# Recognition of the endonuclease McrA by a nanobody

The target is the 5-methylcytosine-specific restriction endonuclease McrA from Pseudomonadota.

Target sequence: MPKIQRLRTDAFHAQKGRCCYCSLPMWNASPDELKPFGLPARTANPLRCTAEHLVAQQDGGKDVVGNIAAACWLCNTRRHKRKSPPSPETYRAFVQKRLAKGKWHPPEVAKLRRK

Starting nanobody, numbered sequentially rather than by an antibody scheme: QVQLQESGGGLVQPGSSLRLSCAASGFTFDEYNMAWVRQAPGKGPEWVSSINHDGSYIWYATSVKGRFSISRDNPSKTLYLQMNSLRPEDSAVYYCARVWGLIFLPTPDYRGQGTQVTVSS

Backbone model:
């Protein structure tokens, strides 16, 4: 198994399956894992678990436990679309603020904020 | 087997300084983020400070920022907490913890037995 896949899976389990930024549940092996939350598999792609480099590889970030977190695809992709990605702390605060206003995930996905 | 051993606690007066150490073994210390967590009697645990695997990113709780300094020495597998300008509300058992996730929202998998810090006049 590639090291990065092992790190992602370990981070996923350590985080109890929740995204480090938006805190929503993620799926790791199959989108069907989110069906018990009421999310159909076809709409679950934004919540796919990805390996999040806390320090980006272009900035010297390594594939080690301390630099890899589990983040959903949407949060990971949006953070790294920025030319100068914000720090994880700043980004999480931004994501949480947007999510609370209903302005982050599509409404179908955002409903998983409930316990 | 993962082992974390804290030391350096004691009884001191307000305004004093203490330096805590945590000796780590049984894992690749330089690949993990580490944290200090404290727990006062009758209270839940409070995250104090965290440091990423190579020391390049550090987080402090608001209550200690500017007074405490976290550091690590990866060759000696040791984590440190320099505590300056100690206050009675800093009194607690201090634990060294190995953590996952974001360093400002750490998820512990192991912690040590703790070292007591008591600040009183």
């Amino acid at each position: 198994m590639p090291k990065i896949q092992r790190l992602r899976t370990d981070a996923f389990h350590a985080q109890k399956g929740r995204c480090c930024y938006c805190s929503l549940p993620m799926w790791n092996a199959s989108p069907d894992e989110l069906k018990p939350f009421g999310l159909p598999a076809r709409t679950a792609n934004p919540l796919r678990c990805t390996a999040e480099h806390l320090v980006a590889q272009q900035d010297g970030g390594k594939d080690v436990v301390g630099n890899i977190a589990a983040a959903c695809w949407l949060c990971n992709t949006r953070r790294h679309k920025r030319k100068s990605p914000p720090s994880p702390e700043t980004y999480r605060a931004f994501v949480q603020k947007r999510l609370a206003k209903g302005k982050w995930h599509p409404p179908e996905v955002a409903k998983l904020r409930r316990k | 087997q993962v082992q974390l051993q804290e030391s350096g606690g004691g009884l001191v007066q307000p305004g004093s300084s203490l330096r805590l150490s945590c000796a780590a073994s049984g894992f690749t210390f330089d690949e993990y983020n580490m944290a200090w967590v404290r727990q006062a009697p009758g209270k839940g645990p409070e995250w104090v400070s965290s440091i990423n695997h190579d020391g390049s990113y550090i987080w402090y709780a608001t209550s200690v920022k500017g007074r405490f300094s976290i550091s690590r020495d990866n060759p000696s597998k040791t984590l440190y907490l320099q505590m300056n300008s100690l206050r009675p509300e800093d009194s607690a058992v201090y634990y060294c913890a190995r953590v996952w996730g974001l360093i400002f929202l750490p998820t512990p998998d192991y912690r040590g037995q703790g070292t007591q810090v008591t600040v009183s006049s």

Every structure and binding outcome described here is computed, not measured.

## CDR3 and the target's N-terminal helix

The variant I58T/W100R ranks better than the starting design and becomes the running best. In the binder's CDR3, W100 lies against target D10, A11 and A14, on the N-terminal helix, and against V65. R100 keeps only D10 and V65, and binder L102 loses target Y21. Position 58, in CDR2, has no steady contact before or after. A positive side chain beside the acidic D10 plausibly outweighs the lost surface, although the effects of the two substitutions cannot be separated.

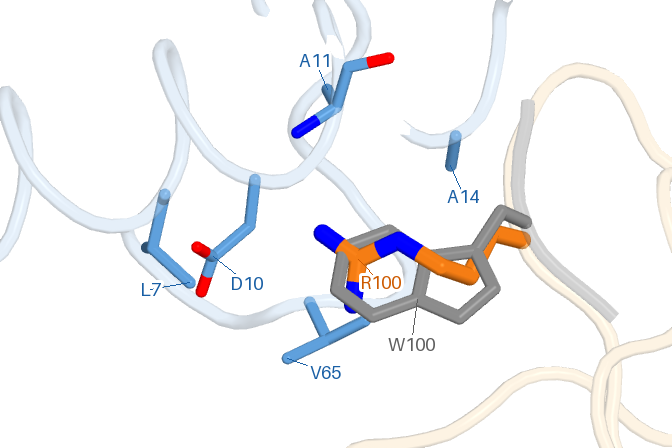
W100R among target L7, D10, A11, A14 and V65, with the old side chain gray, the new one orange and target residues blue. Each close-up shows one of several predicted models, with close polar atoms joined by dashes; the text follows the consensus of the predictions, so the two can differ.

Y32L/L102R ranks far worse than the running best. Binder Y32, in CDR1, rests on target V65, and L102 meets target C20 and L54; after the substitutions, the nanobody cannot be placed with confidence. A charge in the nonpolar site of L102 is a likely liability, and losing the ring at 32 may add to it.

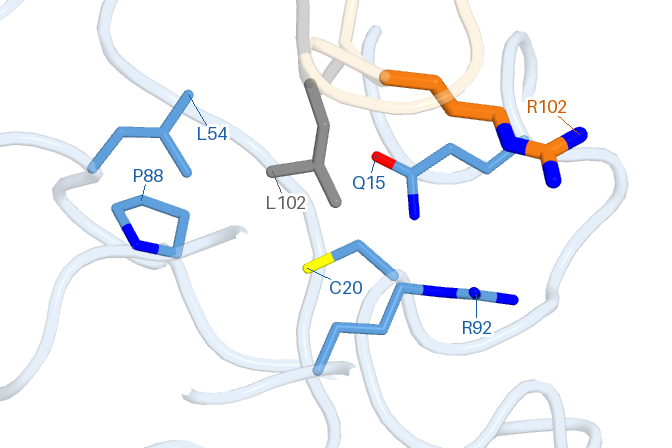
L102R, laid onto the earlier design's pose, near target Q15, C20, L54, P88 and R92.

R100E/L105Y comes out far behind in the prediction. It replaces the CDR3 arginine beside target D10 and V65 and the leucine against target R92, and no reliable binding mode emerges. Glutamate would be expected to repel D10, but the bulkier ring at 105 could also be responsible.

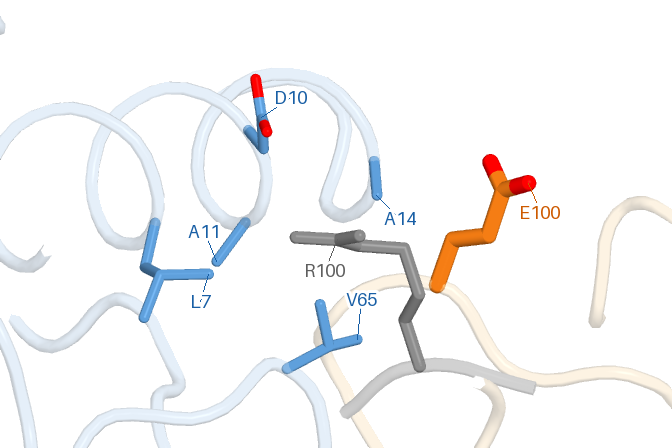
R100E with target L7, D10, A11, A14 and V65.

## The CDR loops and the target segment from G60 to N67

With H53Y/D54K/P108I, the design ranks worse. In CDR2, H53 touches target V64 and G66; Y53 adds K62 and N67 and hydrogen-bonds to the K62 backbone. Binder K54 bonds to the backbone of target G60, where D54 has no steady partner, while CDR3 position 108 stays out of steady contact. The nanobody shifts, bringing its Y57 to target V55 and its W59 to target E89. Meanwhile binder R100 leaves D10 and V65, and binder E31 loses a salt bridge with target K3. These losses seem to outweigh the CDR2 gains.

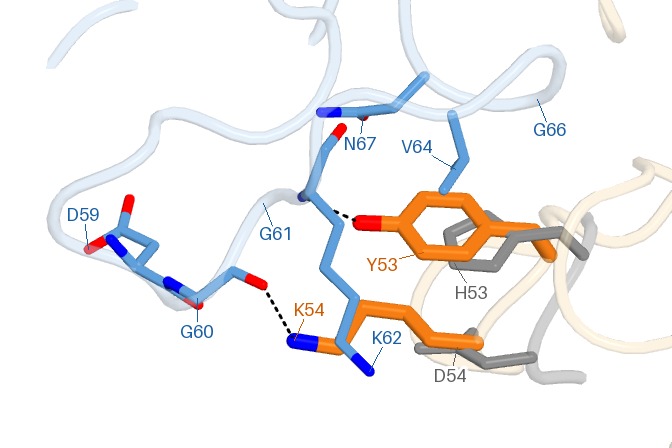
H53Y and D54K beside target G60, K62, V64, G66 and N67.

Y32M/R100G/G101V ranks far worse, and its placement on the target is uncertain. It removes the binder side chains at 32 and 100, both of which meet target V65, and enlarges G101, which only grazes target L54. Glycine cannot supply the reach or charge of arginine, and a branched valine may restrict the loop's shape.

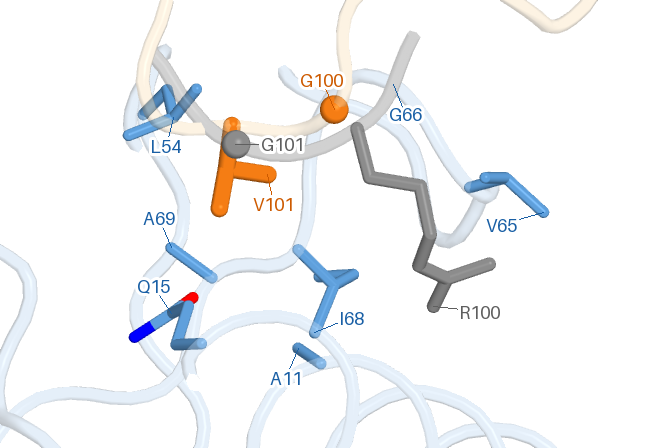
G101V and R100G near target A11, Q15, L54, V65 and I68.

H53P/D54G/I103P comes out about level with the running best and is not carried forward. Binder P53 keeps target G66 but gives up V64, position 54 still lacks a steady partner, and P103 reaches target L54, which I103 does not. Binder Y57 and W59 again gain target V55 and E89, while the E31 salt bridge and the R100 contacts with D10 and V65 disappear. Proline may compensate by stiffening the loops, but the contacts alone do not explain why this exchange breaks even.

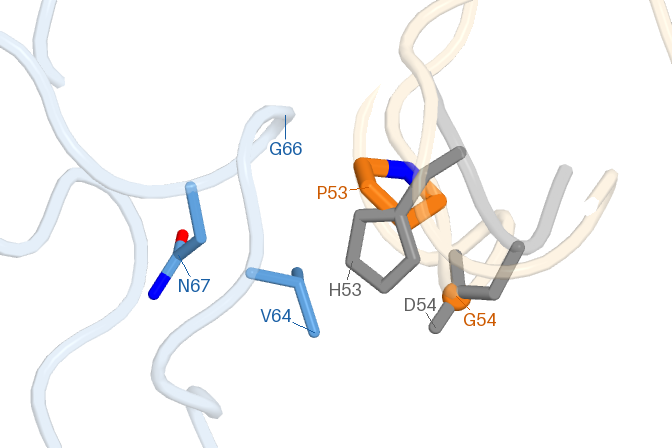
H53P and D54G beside target V64, G66 and N67.

## Around target P88, E89 and R92

R100G/F104Y falls far behind in the prediction. Binder F104 lies across target P88, E89 and R92, where its ring can cover proline and the aliphatic parts of charged side chains. The variant yields no dependable pose. Since it also removes the arginine beside target D10, it says little about whether position 104 tolerates a hydroxyl.

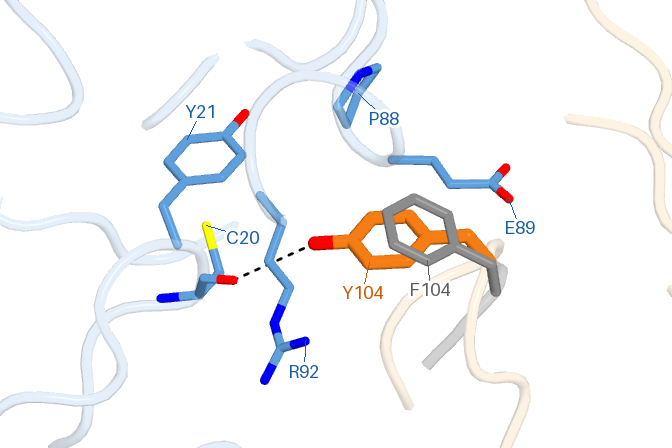
F104Y among target C20, Y21, P88, E89 and R92.

The CDR3 variant L102F/F104I/L105I ranks worse. F102 keeps the leucine's partners, target C20 and L54, and adds Y21, P88 and Q15, the last with a backbone hydrogen bond. However, I104 loses target P88 and I105 only brushes R92. Binder H53 and Y57 gain contacts, but E31 loses its salt bridge and R100 parts from target V65. All the new residues are hydrophobic, which suggests that the distribution of bulk along the loop matters too.

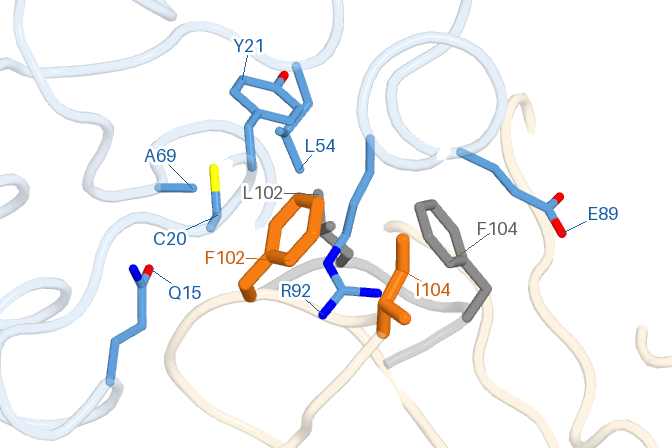
L102F and F104I with target Q15, C20, Y21, L54, E89 and R92.

## CDR2 and the flanks of CDR3

H53K/W59H ranks far worse. In the running best, binder H53 meets target V64 and G66, and W59 makes only glancing contact with target E89. The variant has no trustworthy pose to compare. A flexible, charged lysine may be a poor replacement for a flat ring here, especially near target K62, though the loss of the tryptophan cannot be discounted.

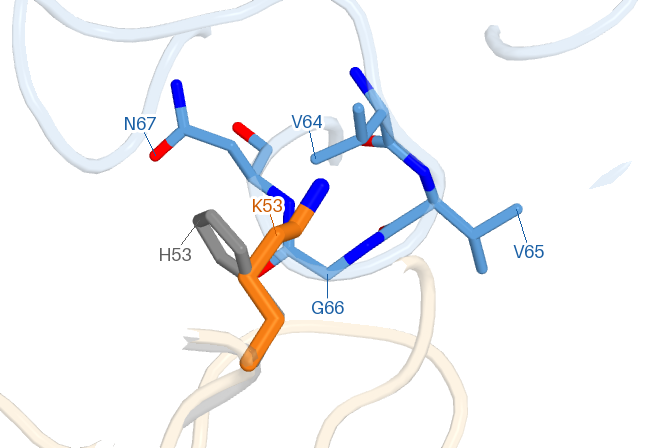
H53K, laid onto the earlier design's pose, beside target V64, V65, G66 and N67.

Y57N/R100W comes out far behind in the prediction. The restored tryptophan adds target A11 and A14 to the arginine's D10 and V65, and binder L102 gains target Y21 and R92. CDR2 position 57 has no steady contact in either form. Once again the design with tryptophan touches more of the target yet ranks below the one with arginine. This supports a preference for positive charge at 100, although Y57N may carry its own cost.

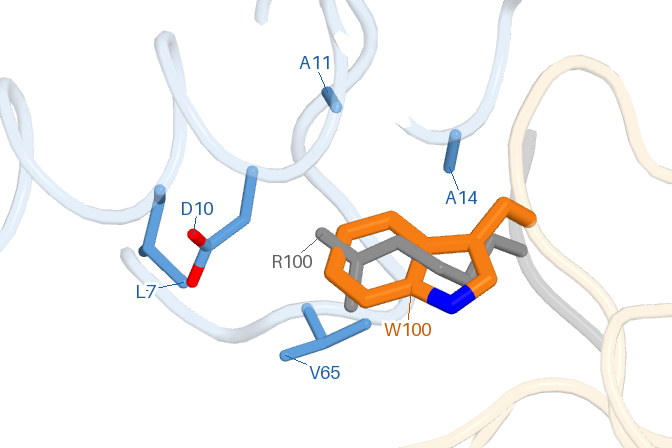
R100W against target L7, D10, A11, A14 and V65.

D30S/H53Y/T107I comes out far ahead in the prediction and becomes the running best. Binder Y53 extends the histidine's hold on target V64 and G66 to K62 and N67, with a hydrogen bond to the K62 backbone. In CDR3, T107 scarcely reaches target A14, whereas the larger, nonpolar I107 settles against A14 and Q15. CDR1 position 30 has no steady contact either way.

Binder R100 also gains target A11 and hydrogen bonds to the backbones of L7 and I68, a natural role for a guanidinium group. H53Y earlier accompanies a shifted pose and a worse rank when combined with D54K/P108I, so its value appears to depend on the rest of the interface staying engaged.

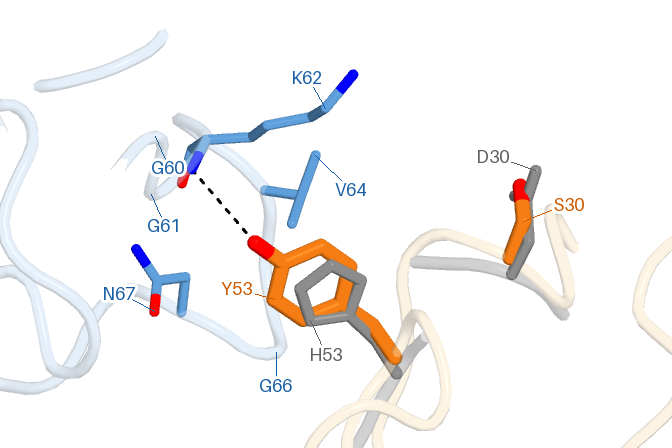
H53Y and D30S with target G60, G61, K62, V64, G66 and N67.

## The CDR3 tip and the surface around target C20

D54L/L102P/I107T ranks worse than the new running best. Binder position 54 remains without a steady partner, P102 keeps target C20 and adds target L54, and T107 retains target A14 but loses Q15. Binder Y53 also stops resting against target K62, and R100 loses its bond to the I68 backbone. The smaller residue at 107 or the constrained backbone at 102 may loosen the fit elsewhere.

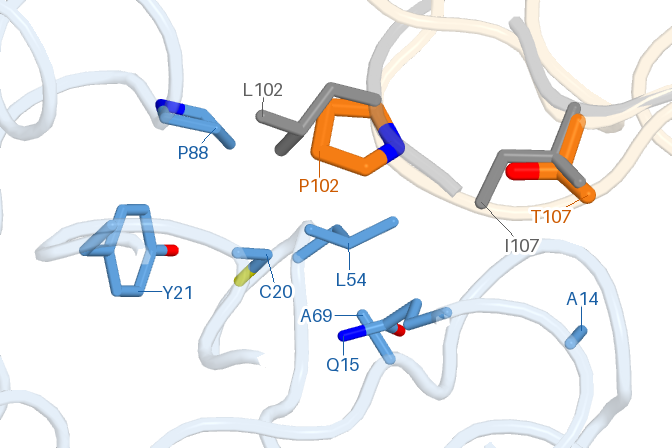
L102P and I107T near target A14, Q15, C20, Y21 and L54.

L102A/F104M/L105V ranks far worse. Binder A102 still reaches target C20, and M104 adds C20 and Y21 to the phenylalanine's partners, but the shorter V105 hardly meets target R92. Binder Y57 and W59 engage target P88 and E89, while R100 loses D10, A11 and its bond to the L7 backbone. One reading is that slimmer side chains at the tip let the nanobody lean away from the N-terminal helix.

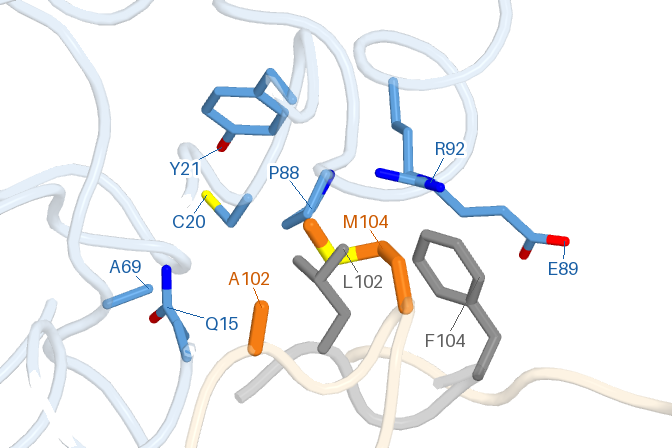
F104M and L102A among target C20, Y21, P88, E89 and R92.

Y57V/L102Y/F104S comes out behind in the prediction. Where binder L102 meets only target C20, Y102 also bonds to its backbone and spreads over Y21, P88, E89 and R92. It thus takes over the partners of F104, while S104 merely skims E89. Position 57 has no steady contact before or after. Binder L105 loses target R92, I107 loses A14, and R100 loses its L7 bond. A ring at 102 apparently does not stand in for one at 104.

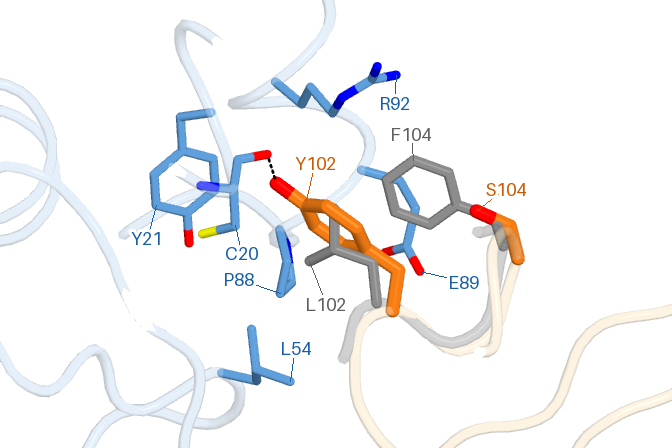
L102Y and F104S with target C20, Y21, L54, P88, E89 and R92.

With G101D/L105T, the design ranks far worse. Binder G101 lightly touches target L54 and L105 leans on R92, but neither replacement holds a steady contact. Binder R100 loses target A14 and V65, and L102 loses C20, even as Y57 and W59 gain contacts along target S87 to E89. Polar groups are costly to bury without partners, and replacing glycine may also distort CDR3.

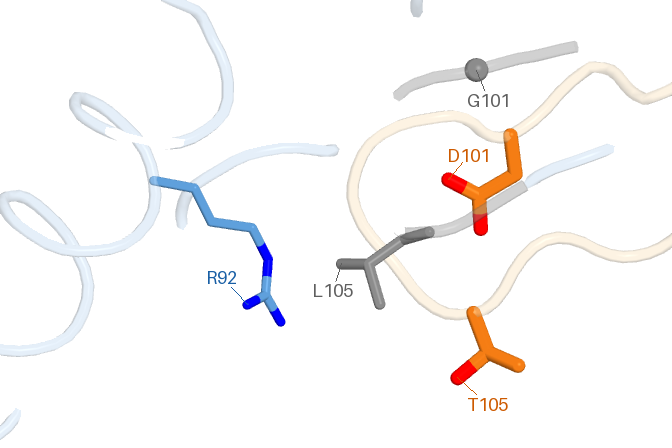
L105T and G101D shown with target R92.

## Binder position 53 and the surface around target V64

Y32R/Y53V ranks worse. Binder R32 preserves the tyrosine's contact with target V65, but V53 keeps only G66, giving up K62, V64, N67 and the backbone hydrogen bond. Binder R100 also loses its bonds to target L7 and I68. Valine's short reach and lack of a hydroxyl offer a likely explanation, though the new charge at 32 may contribute.

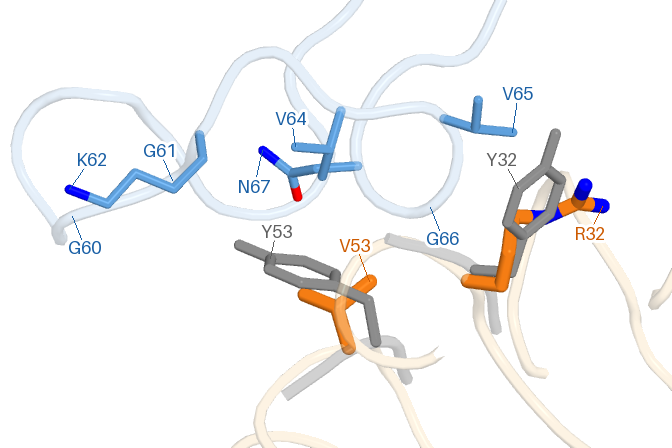
Y53V and Y32R beside target K62, V64, V65, G66 and N67.

Y53D/I107T comes out far behind in the prediction, with no well-defined complex. It removes the binder ring that spans target K62, V64, G66 and N67, together with the isoleucine against A14 and Q15. A short, charged aspartate is unlikely to cover the same surface, and weakening both patches at once may explain the size of the drop.

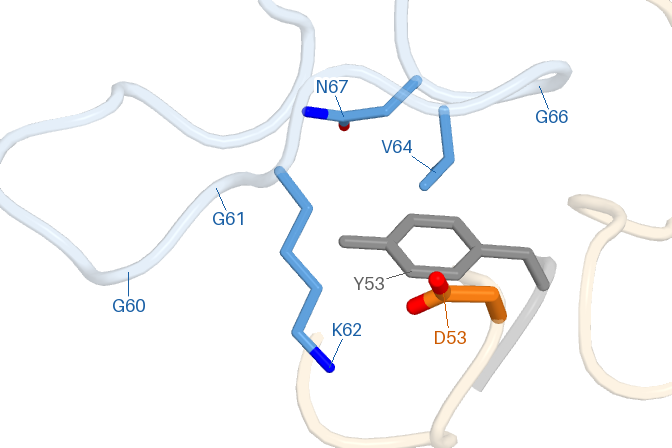
Y53D near target G60, G61, K62, V64, G66 and N67.

## The interface as a whole

The best design overall carries D30S/H53Y/I58T/W100R/T107I. It ranks far better than the starting nanobody, and its interface is predicted with confidence.

Final sequence: QVQLQESGGGLVQPGSSLRLSCAASGFTFSEYNMAWVRQAPGKGPEWVSSINYDGSYTWYATSVKGRFSISRDNPSKTLYLQMNSLRPEDSAVYYCARVRGLIFLPIPDYRGQGTQVTVSS

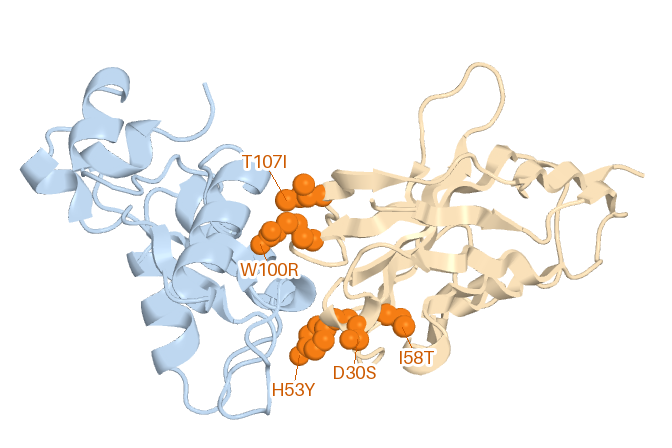
The final complex, with the target pale blue, the binder pale orange and the side chains that differ from the start as orange spheres.

Because every variant combines substitutions, preferences at single positions are inferences. The predictions favor arginine at binder position 100, where a long, positive side chain lies beside target D10, A11, A14 and V65 and bonds to the backbones of L7 and I68. They favor tyrosine at 53, covering the surface around target V64 and bonding to the K62 backbone, provided R100 stays seated. At 107 they favor a nonpolar side chain such as isoleucine against target A14 and Q15.

At the CDR3 tip, the favored pattern is glycine at 101, leucine at 102 against target C20, phenylalanine at 104 across P88, E89 and R92, and leucine at 105 along R92. CDR1 completes the modelled interface: binder E31 forms a salt bridge with target K3, Y32 rests on V65, and both E31 and N33 bond to the backbone of target G66.

The predictions disfavor designs with glycine, glutamate or tryptophan at binder position 100, with lysine, aspartate or valine at 53, or with charged or smaller residues at the CDR3 tip. Extra contacts through binder Y57 and W59 never accompany a better rank, and in each case R100 loses some of its own. Added contact is favored when it leaves that arginine and the hydrophobic tip in place.